The target is a PilZ domain-containing protein from Desulfarculaceae, possibly a single domain of it. The site combines a strand, neighbouring loops and a helical stretch, and the binder is an antibody Fv. All structures and binding effects here are computed, not measured in a laboratory.

Target sequence: MGPERRAQIRDDADFAMELLVREAVSGKPLSTPCPAQVVNISRRGCCLALRRLDCGGFHLHRCLQSPQDYLLEFNLPLPGGGARLVTAELRWLNREPDDQDMPFRAGLALVKHPRP

Starting antibody, numbered sequentially along each chain: VH: QVQLPESGPRLVKPSETLSLTCSVSGESISSGGPTWTWIRQHPGKGLEWIGNIKYNGKTYYSPSLKTRLTISIDTSKNQFYLRLNSATAADTAVYYCARYVLFRPDDDDDSSYDVVWGQGTTVTVSS VL: DIVMTQSPLSLPVTPGEPASISCRSSQSLQDSDGNNFLDWYLQKPGQSPQLLIYLGSKRASGVPDRFSGSGSGTYFTLKISRVEAEDVGVYYCMQTLHLPYTFGQGTKVEIK

Here is the predicted structure of the unmutated complex.
């Protein structure tokens, strides 16, 4: 838990992005990019909204038994322009039953890795 | 291991409010993933979904109970609650709380189910 | 409300034999991506329900592989390939596609 309330949850409201799944050891893409939307984000994790559990040919339930084996990546827009690559592991999946467009939620834990 | 003991009065008089507490241990309910759920089982009948709540207070209620029903959450106490006003004999049931998440990685040494139920508490509504 | 109908309601079994339970819904439980929002639960005597199968066919963590789920749309089947004494109890199907979520009436499995 961070020392500031804003550091726990940042309301970076509803921005669309593309999610890619990679095999963690090899870096091999396991999906094509699939649409997602950031619901909330903090320094430690984020919640995504998804239309489908099948992300670009990769069904996210496959992460459940071995979450460290799969990396979920997306570009986070920065204030002032540009983007930062975010790398994360899946922590949970759930549904939002009143969201007709993107009924699935995914909880991601941000991973510290050497950046390109 | 996540545990969900239910507590509250076992006998409720007609027209009074049925109030139950689910005390969650083994997981923080502020984590944001699970949906915290109330379900009941009537004597000699099956199971009925009552409603659920998320950590941020968003609720979903069974339409048949909605006008009498309030589900609330207190993340500082790691508890969520059921209130059912104007109780009748038809509300006599075993009440369960449950943790629902569609999928969750198992970070513990044991297998964890995606859905965990409490042990249940019997509430009787009678004069 | 989606009505869930189980058959049979009572199923006496001999250990070692197979068992099959069906669940029919009044509306399709399949979404546009082909996911079937149908769960199976077992309530053993004196216990709370426990999840066996989710999304129609996927086994929950720790559930033995003698349990399998199949079906789609409006008709689903739970099979136990070889019943063991510990499998007795009441089995419920549950749909989670549309609010309110609803359960079948239950199928009581008991040793005969």
């Amino acid at each position: 838990m961070g020392p500031e309330r804003r550091a726990q949850i940042r309301d970076d409201a509803d921005f669309a992005m593309e999610l890619l799944v990679r095999e963690a050891v090899s870096g091999k893409p396991l999906s094509t990019p699939c649409p997602a939307q950031v619901v909330n984000i903090s320094r430690r994790g984020c919640c995504l909204a998804l239309r489908r559990l099948d992300c670009g040919g990769f069904h996210l339930h496959r992460c459940l038994q071995s979450p460290q084996d799969y990396l979920l990546e997306f570009n986070l827009p920065l204030p002032g322009g540009g983007a930062r690559l975010v790398t994360a592991e899946l922590r949970w999946l759930n549904r939002e039953p009143d969201d007709q467009d993107m009924p699935f939620r995914a909880g991601l834990a941000l991973v510290k890795h050497p950046r390109p | 291991q996540v545990q969900l003991p239910e507590s509250g009065p076992r006998l409720v008089k007609p027209s009074e409010t049925l109030s139950l507490t689910c005390s969650v241990s083994g997981e923080s309910i502020s984590s944001g993933g699970p949906t915290w759920t109330w379900i009941r089982q009537h004597p000699g009948k099956g199971l009925e979904w009552i409603g659920n709540i998320k950590y941020n207070g968003k609720t979903y209620y069974s339409p048949s109970l909605k006008t009498r029903l309030t589900i609330s959450i207190d993340t500082s106490k790691n508890q969520f609650y059921l209130r059912l006003n104007s109780a009748t004999a038809a509300d006599t049931a075993v009440y369960y709380c449950a943790r629902y998440v569609l999928f969750r990685p198992d970070d513990d040494d044991d297998s964890s189910y995606d859905v965990v139920w409490g042990q249940g508490t019997t509430v009787t509504v009678s004069s | 409300d989606i009505v869930m109908t189980q058959s049979p309601l009572s199923l006496p079994v001999t250990p070692g034999e197979p068992a099959s339970i069906s669940c029919r819904s009044s509306q399709s439980l399949q979404d546009s991506d082909g996911n079937n929002f149908l769960d199976w639960y077992l309530q053993k005597p004196g216990q709370s329900p426990q999840l066996l199968i989710y999304l129609g066919s996927k086994r929950a963590s720790g559930v033995p592989d003698r349990f399998s789920g199949s079906g789609s749309g409006t008709y689903f089947t739970l099979k136990i390939s070889r019943v063991e004494a510990e499998d007795v109890g009441v089995y419920y199907c549950m749909q989670t596609l549309h609010l309110p979520y609803t359960f079948g009436q239950g199928t009581k499995v008991e040793i005969k």

The target's R91–R95 strand leads into a loop carrying E96, P97 and D98, with R52, L53 and the helical H61 and L64 nearby. Each mutant is compared with the parent sequence, meaning the best design so far.

How should light-chain N35F rank against the parent sequence? Above it in predicted binding, so it is kept. The CDR-L1 asparagine only grazes the target's H59 and F104, whereas phenylalanine rests against L53 and H61, plausibly covering surface that a small polar group cannot. Light-chain D33 also gains contacts with the target's L53 and D54.

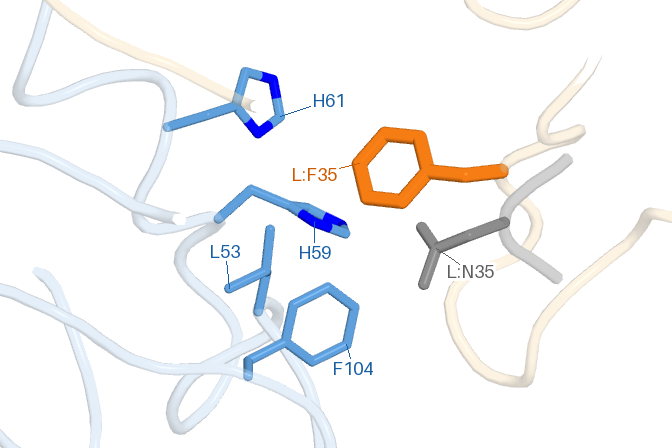
Light-chain N35F near the target's L53, H59, H61 and F104, with the old side chain gray, the new one orange and target residues blue. Only one of the repeated predictions is pictured each time, with dashes for its possible hydrogen bonds; the discussion ignores those that don't recur across predictions.

Does heavy-chain F103H + light-chain L99Y weaken the interaction? Yes, greatly, by prediction. In CDR-H3, F103 lies against the target's L53, H61 and L93, while L99 in CDR-L3 meets the target's P97. A more polar ring and a bulkier one may suit these contacts poorly, but the mutant has no reliable pose, and neither substitution can be singled out.

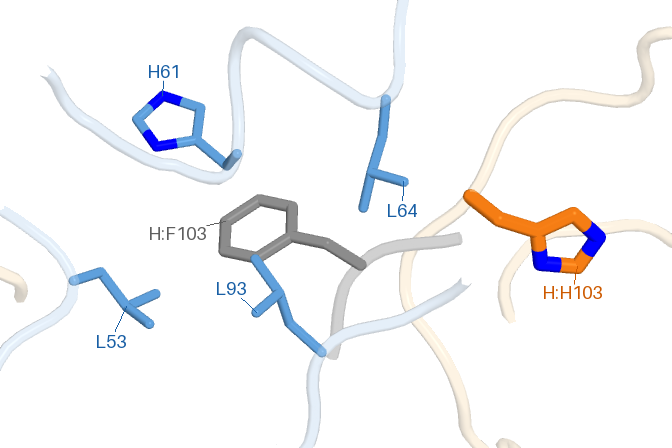
Heavy-chain F103H, laid onto the parent's pose, with the target's L53, H61, L64 and L93.

Is light-chain L97F favourable or unfavourable for binding? Neither; it is modelled as neutral, and leucine stays. This CDR-L3 residue hydrogen-bonds to the target's R95 through its backbone, as either amino acid can. The ring adds packing on R95, perhaps offset by the loss of heavy-chain K58's salt bridges to the target's E96 and D98.

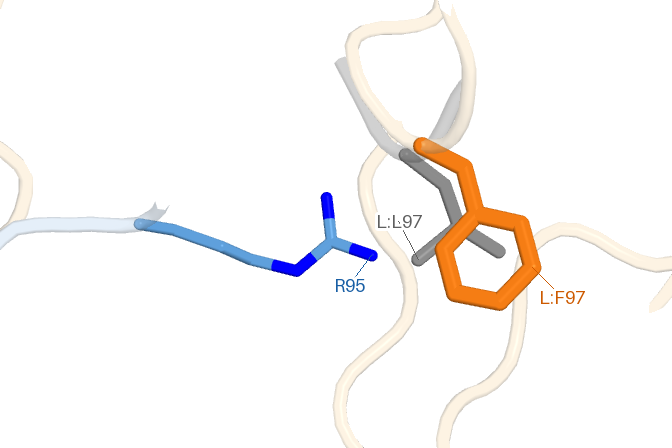
Light-chain L97F beside the target's R95.

Where does heavy-chain P105G rank? About level with the parent sequence in the prediction, and proline stays. The CDR-H3 proline sits against the target's L64 and P67. Glycine gives that up but forms a backbone hydrogen bond with the target's R91, apparently an even trade.

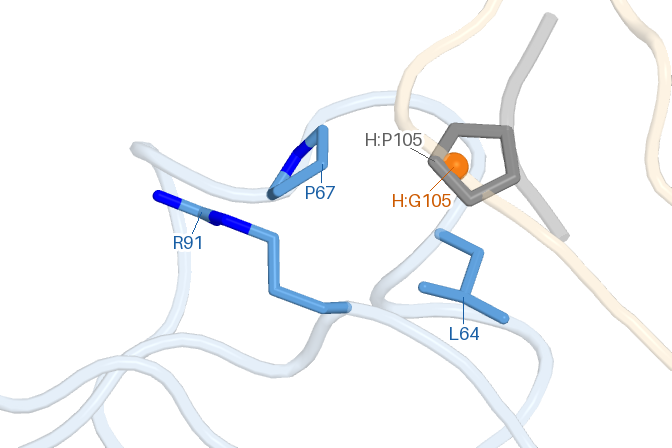
Heavy-chain P105G with the target's L64, P67 and R91.

Does heavy-chain S31K + Y60H weaken binding? No, the computed interaction tightens, and both are carried forward. Position 31 in CDR-H1 makes no lasting contact either way. In CDR-H2, tyrosine bonds to the target's E96 and leans on D98, while the smaller histidine settles against P97. Heavy-chain G32 and K54 gain hydrogen bonds to the target's N94 and R95, though CDR-H3 loses some to that strand. The credit belongs to the pair.

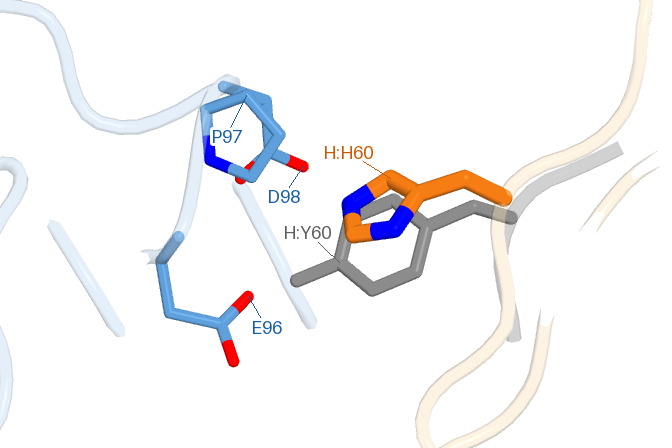
Heavy-chain Y60H with the target's E96, P97 and D98.

Is heavy-chain G32S + light-chain F35N favourable? It is predicted to be strongly unfavourable. G32 in CDR-H1 loses its backbone hydrogen bond to the target's N94, and serine merely brushes N40, C47 and W92. Asparagine bonds to the target's H59, replacing the ring's light contacts, and the antibody shifts on the site. Either substitution could be responsible.

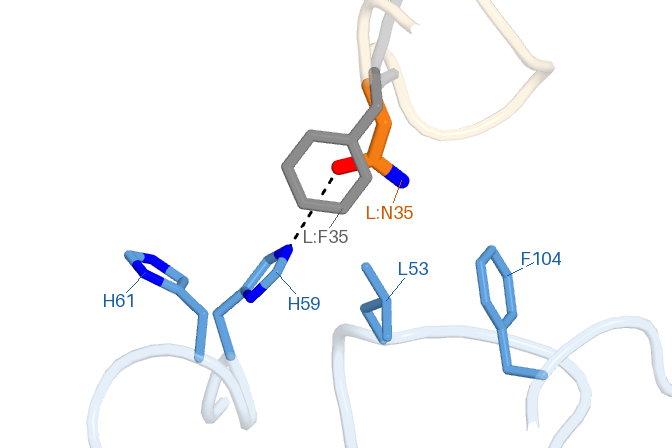
Light-chain F35N with the target's L53, H59, H61 and F104.

How does heavy-chain K54D + light-chain F35T compare with the parent sequence? It falls below in modelled binding. K54 in CDR-H2 forms a salt bridge with the target's E96 and bonds to the R95 backbone. Aspartate does neither and brings a negative charge toward an acidic loop. Threonine also makes no stable contact, so both may contribute.

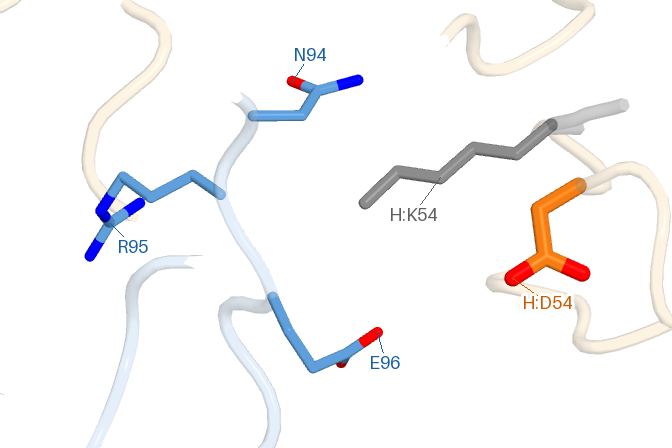
Heavy-chain K54D with the target's N94, R95 and E96.

Does heavy-chain F103L + D106P loosen the complex? Yes, a large loss is expected. Leucine keeps contact with the target's L93 and reaches L64, but gives up the ring's packing on L53 and H61. Further along CDR-H3, proline loses aspartate's contact with the target's Q65 and may constrain the loop. Their effects cannot be separated.

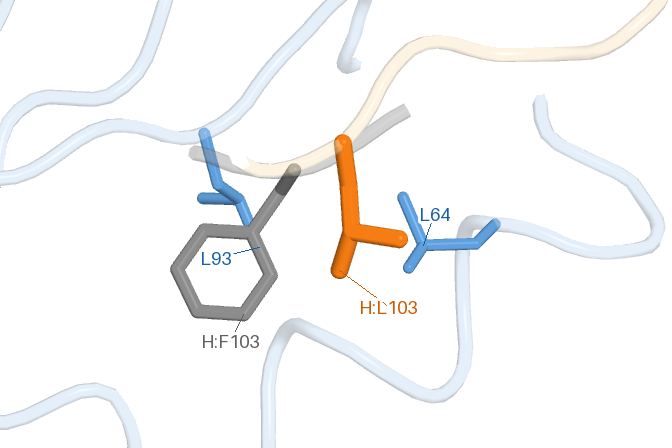
Heavy-chain F103L, with the old binder laid onto the new pose, beside the target's L64 and L93.

Is heavy-chain L102M + light-chain Y101H favourable or unfavourable? Unfavourable, as computed. In CDR-H3, methionine keeps leucine's packing on the target's R95 and F104, reaches L53 and adds backbone hydrogen bonds to L93 and N94. The CDR-L3 histidine skims the target's P97, much as tyrosine does. Heavy-chain G32's bond moves from the target's N94 to W92, but the contacts offer no clear explanation.

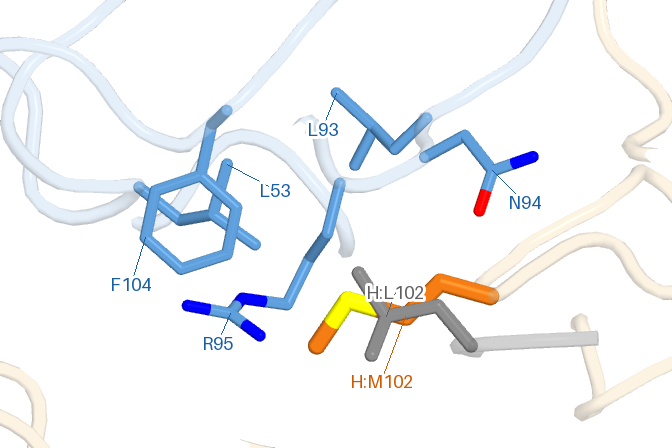
Heavy-chain L102M with the target's L53, L93, N94, R95 and F104.

Where should heavy-chain K31S + D107N be placed? Above the parent sequence in predicted binding, and both are kept. Neither old residue holds a contact, and the restored serine and the CDR-H3 asparagine only graze the target's W92 and Q65, respectively. The benefit may be indirect: heavy-chain F103 now also lies against the target's N94 and R95, and heavy-chain D106 bonds to Q65 through its backbone.

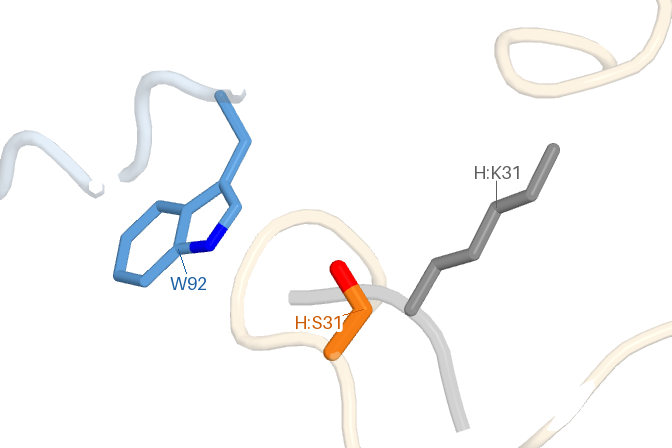
Heavy-chain K31S beside the target's W92.

Does heavy-chain D106S + light-chain F35N weaken the interaction? Yes, severely in the model. Serine loses the backbone bond to the target's Q65, and asparagine only skims L53 and H59, where the ring had packed. The antibody shifts, breaking hydrogen bonds from heavy-chain G32, K54 and H60 to the target's N94–E96 stretch.

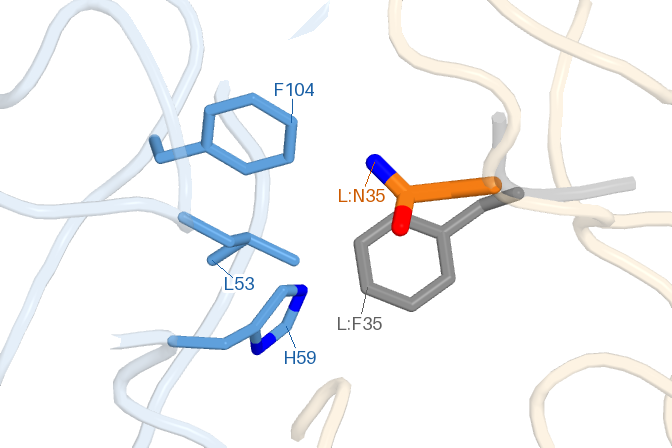
Light-chain F35N with the target's L53, H59 and F104.

Is heavy-chain G32S + D106S favourable? No, the prediction is unfavourable. The serines lose the backbone bonds to the target's N94 and Q65, respectively, and make only glancing contacts. The pose moves, and heavy-chain F103 comes away from the target's N94 and R95.

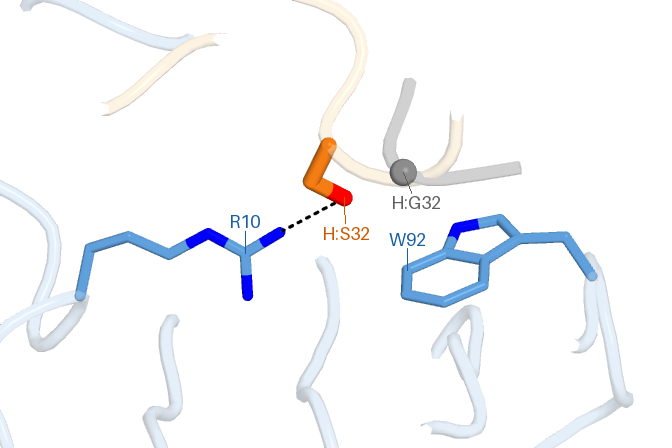
Heavy-chain G32S with the target's R10 and W92.

How does heavy-chain G32S rank alone? Far below the parent sequence in computed binding. Again the bond to the target's N94 disappears, serine brushes R10 and W92, and the antibody shifts. Glycine probably permits a close approach or backbone shape that serine cannot match. Why the loss is milder alongside heavy-chain D106S is unclear.

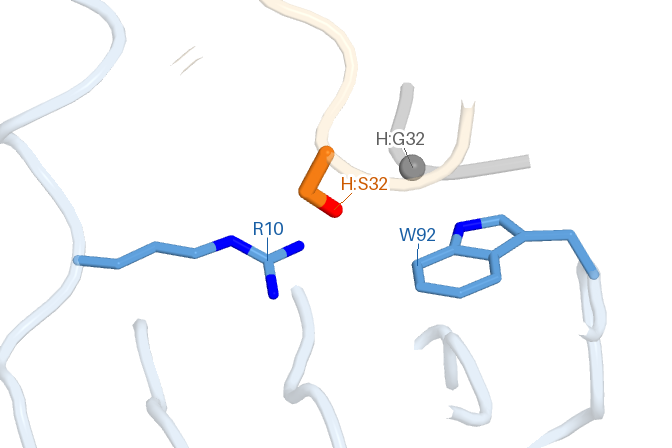
Heavy-chain G32S as a single substitution, with the target's R10 and W92.

Does light-chain F35N alone weaken binding? Yes, it is predicted to weaken it greatly. Asparagine's hydrogen bond to the target's H59 apparently cannot replace the ring's packing on L53 and H59. The pose shifts, and heavy-chain G32 and K54 lose their bonds to the target's N94 and R95, suggesting that the ring helps seat both chains.

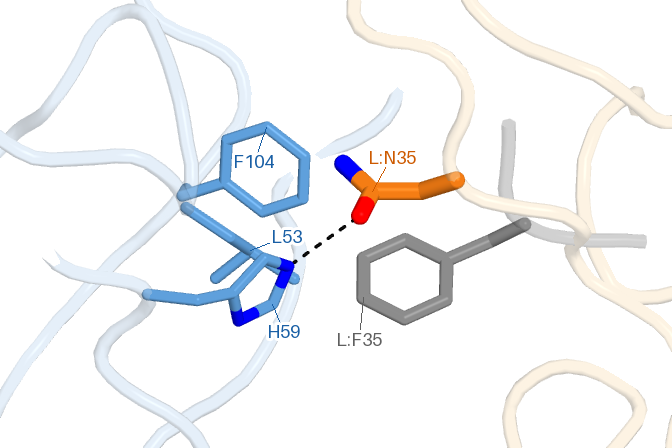
Light-chain F35N as a single substitution, with the target's L53, H59 and F104.

The best design overall carries light-chain N35F and heavy-chain Y60H + D107N. It has a confidently modelled interface and is predicted to bind far better than the starting antibody.

Final sequence: VH: QVQLPESGPRLVKPSETLSLTCSVSGESISSGGPTWTWIRQHPGKGLEWIGNIKYNGKTHYSPSLKTRLTISIDTSKNQFYLRLNSATAADTAVYYCARYVLFRPDNDDDSSYDVVWGQGTTVTVSS VL: DIVMTQSPLSLPVTPGEPASISCRSSQSLQDSDGFNFLDWYLQKPGQSPQLLIYLGSKRASGVPDRFSGSGSGTYFTLKISRVEAEDVGVYYCMQTLHLPYTFGQGTKVEIK

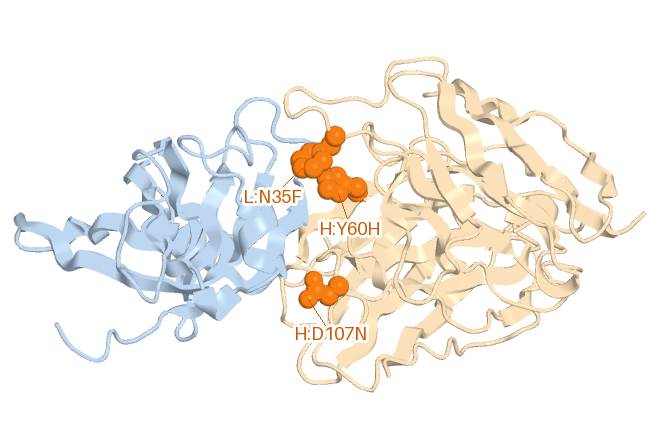
The whole final complex, with the target pale blue, the binder pale orange and side chains that differ from the start as orange spheres.

What, then, does this target want? The predictions most clearly favour phenylalanine at light-chain 35, against the target's L53 and H59, and glycine at heavy-chain 32, beside N94. Evidence from paired substitutions also supports heavy-chain F103 across the target's L53, H61 and L93–R95, positively charged heavy-chain K54 and hydrogen-bonding H60 at the acidic E96–D98 loop, and heavy-chain D106 with a neutral N107 near Q65. Light-chain 97 tolerates phenylalanine and heavy-chain 105 tolerates glycine, without gain.

The predictions argue against a small polar residue at light-chain 35 and serine at heavy-chain 32, and more tentatively against an acid at heavy-chain 54 or replacing heavy-chain F103. They favour keeping the antibody seated along the target's N94–E96 stretch, since new contacts gained in a shifted pose do not make up for those lost.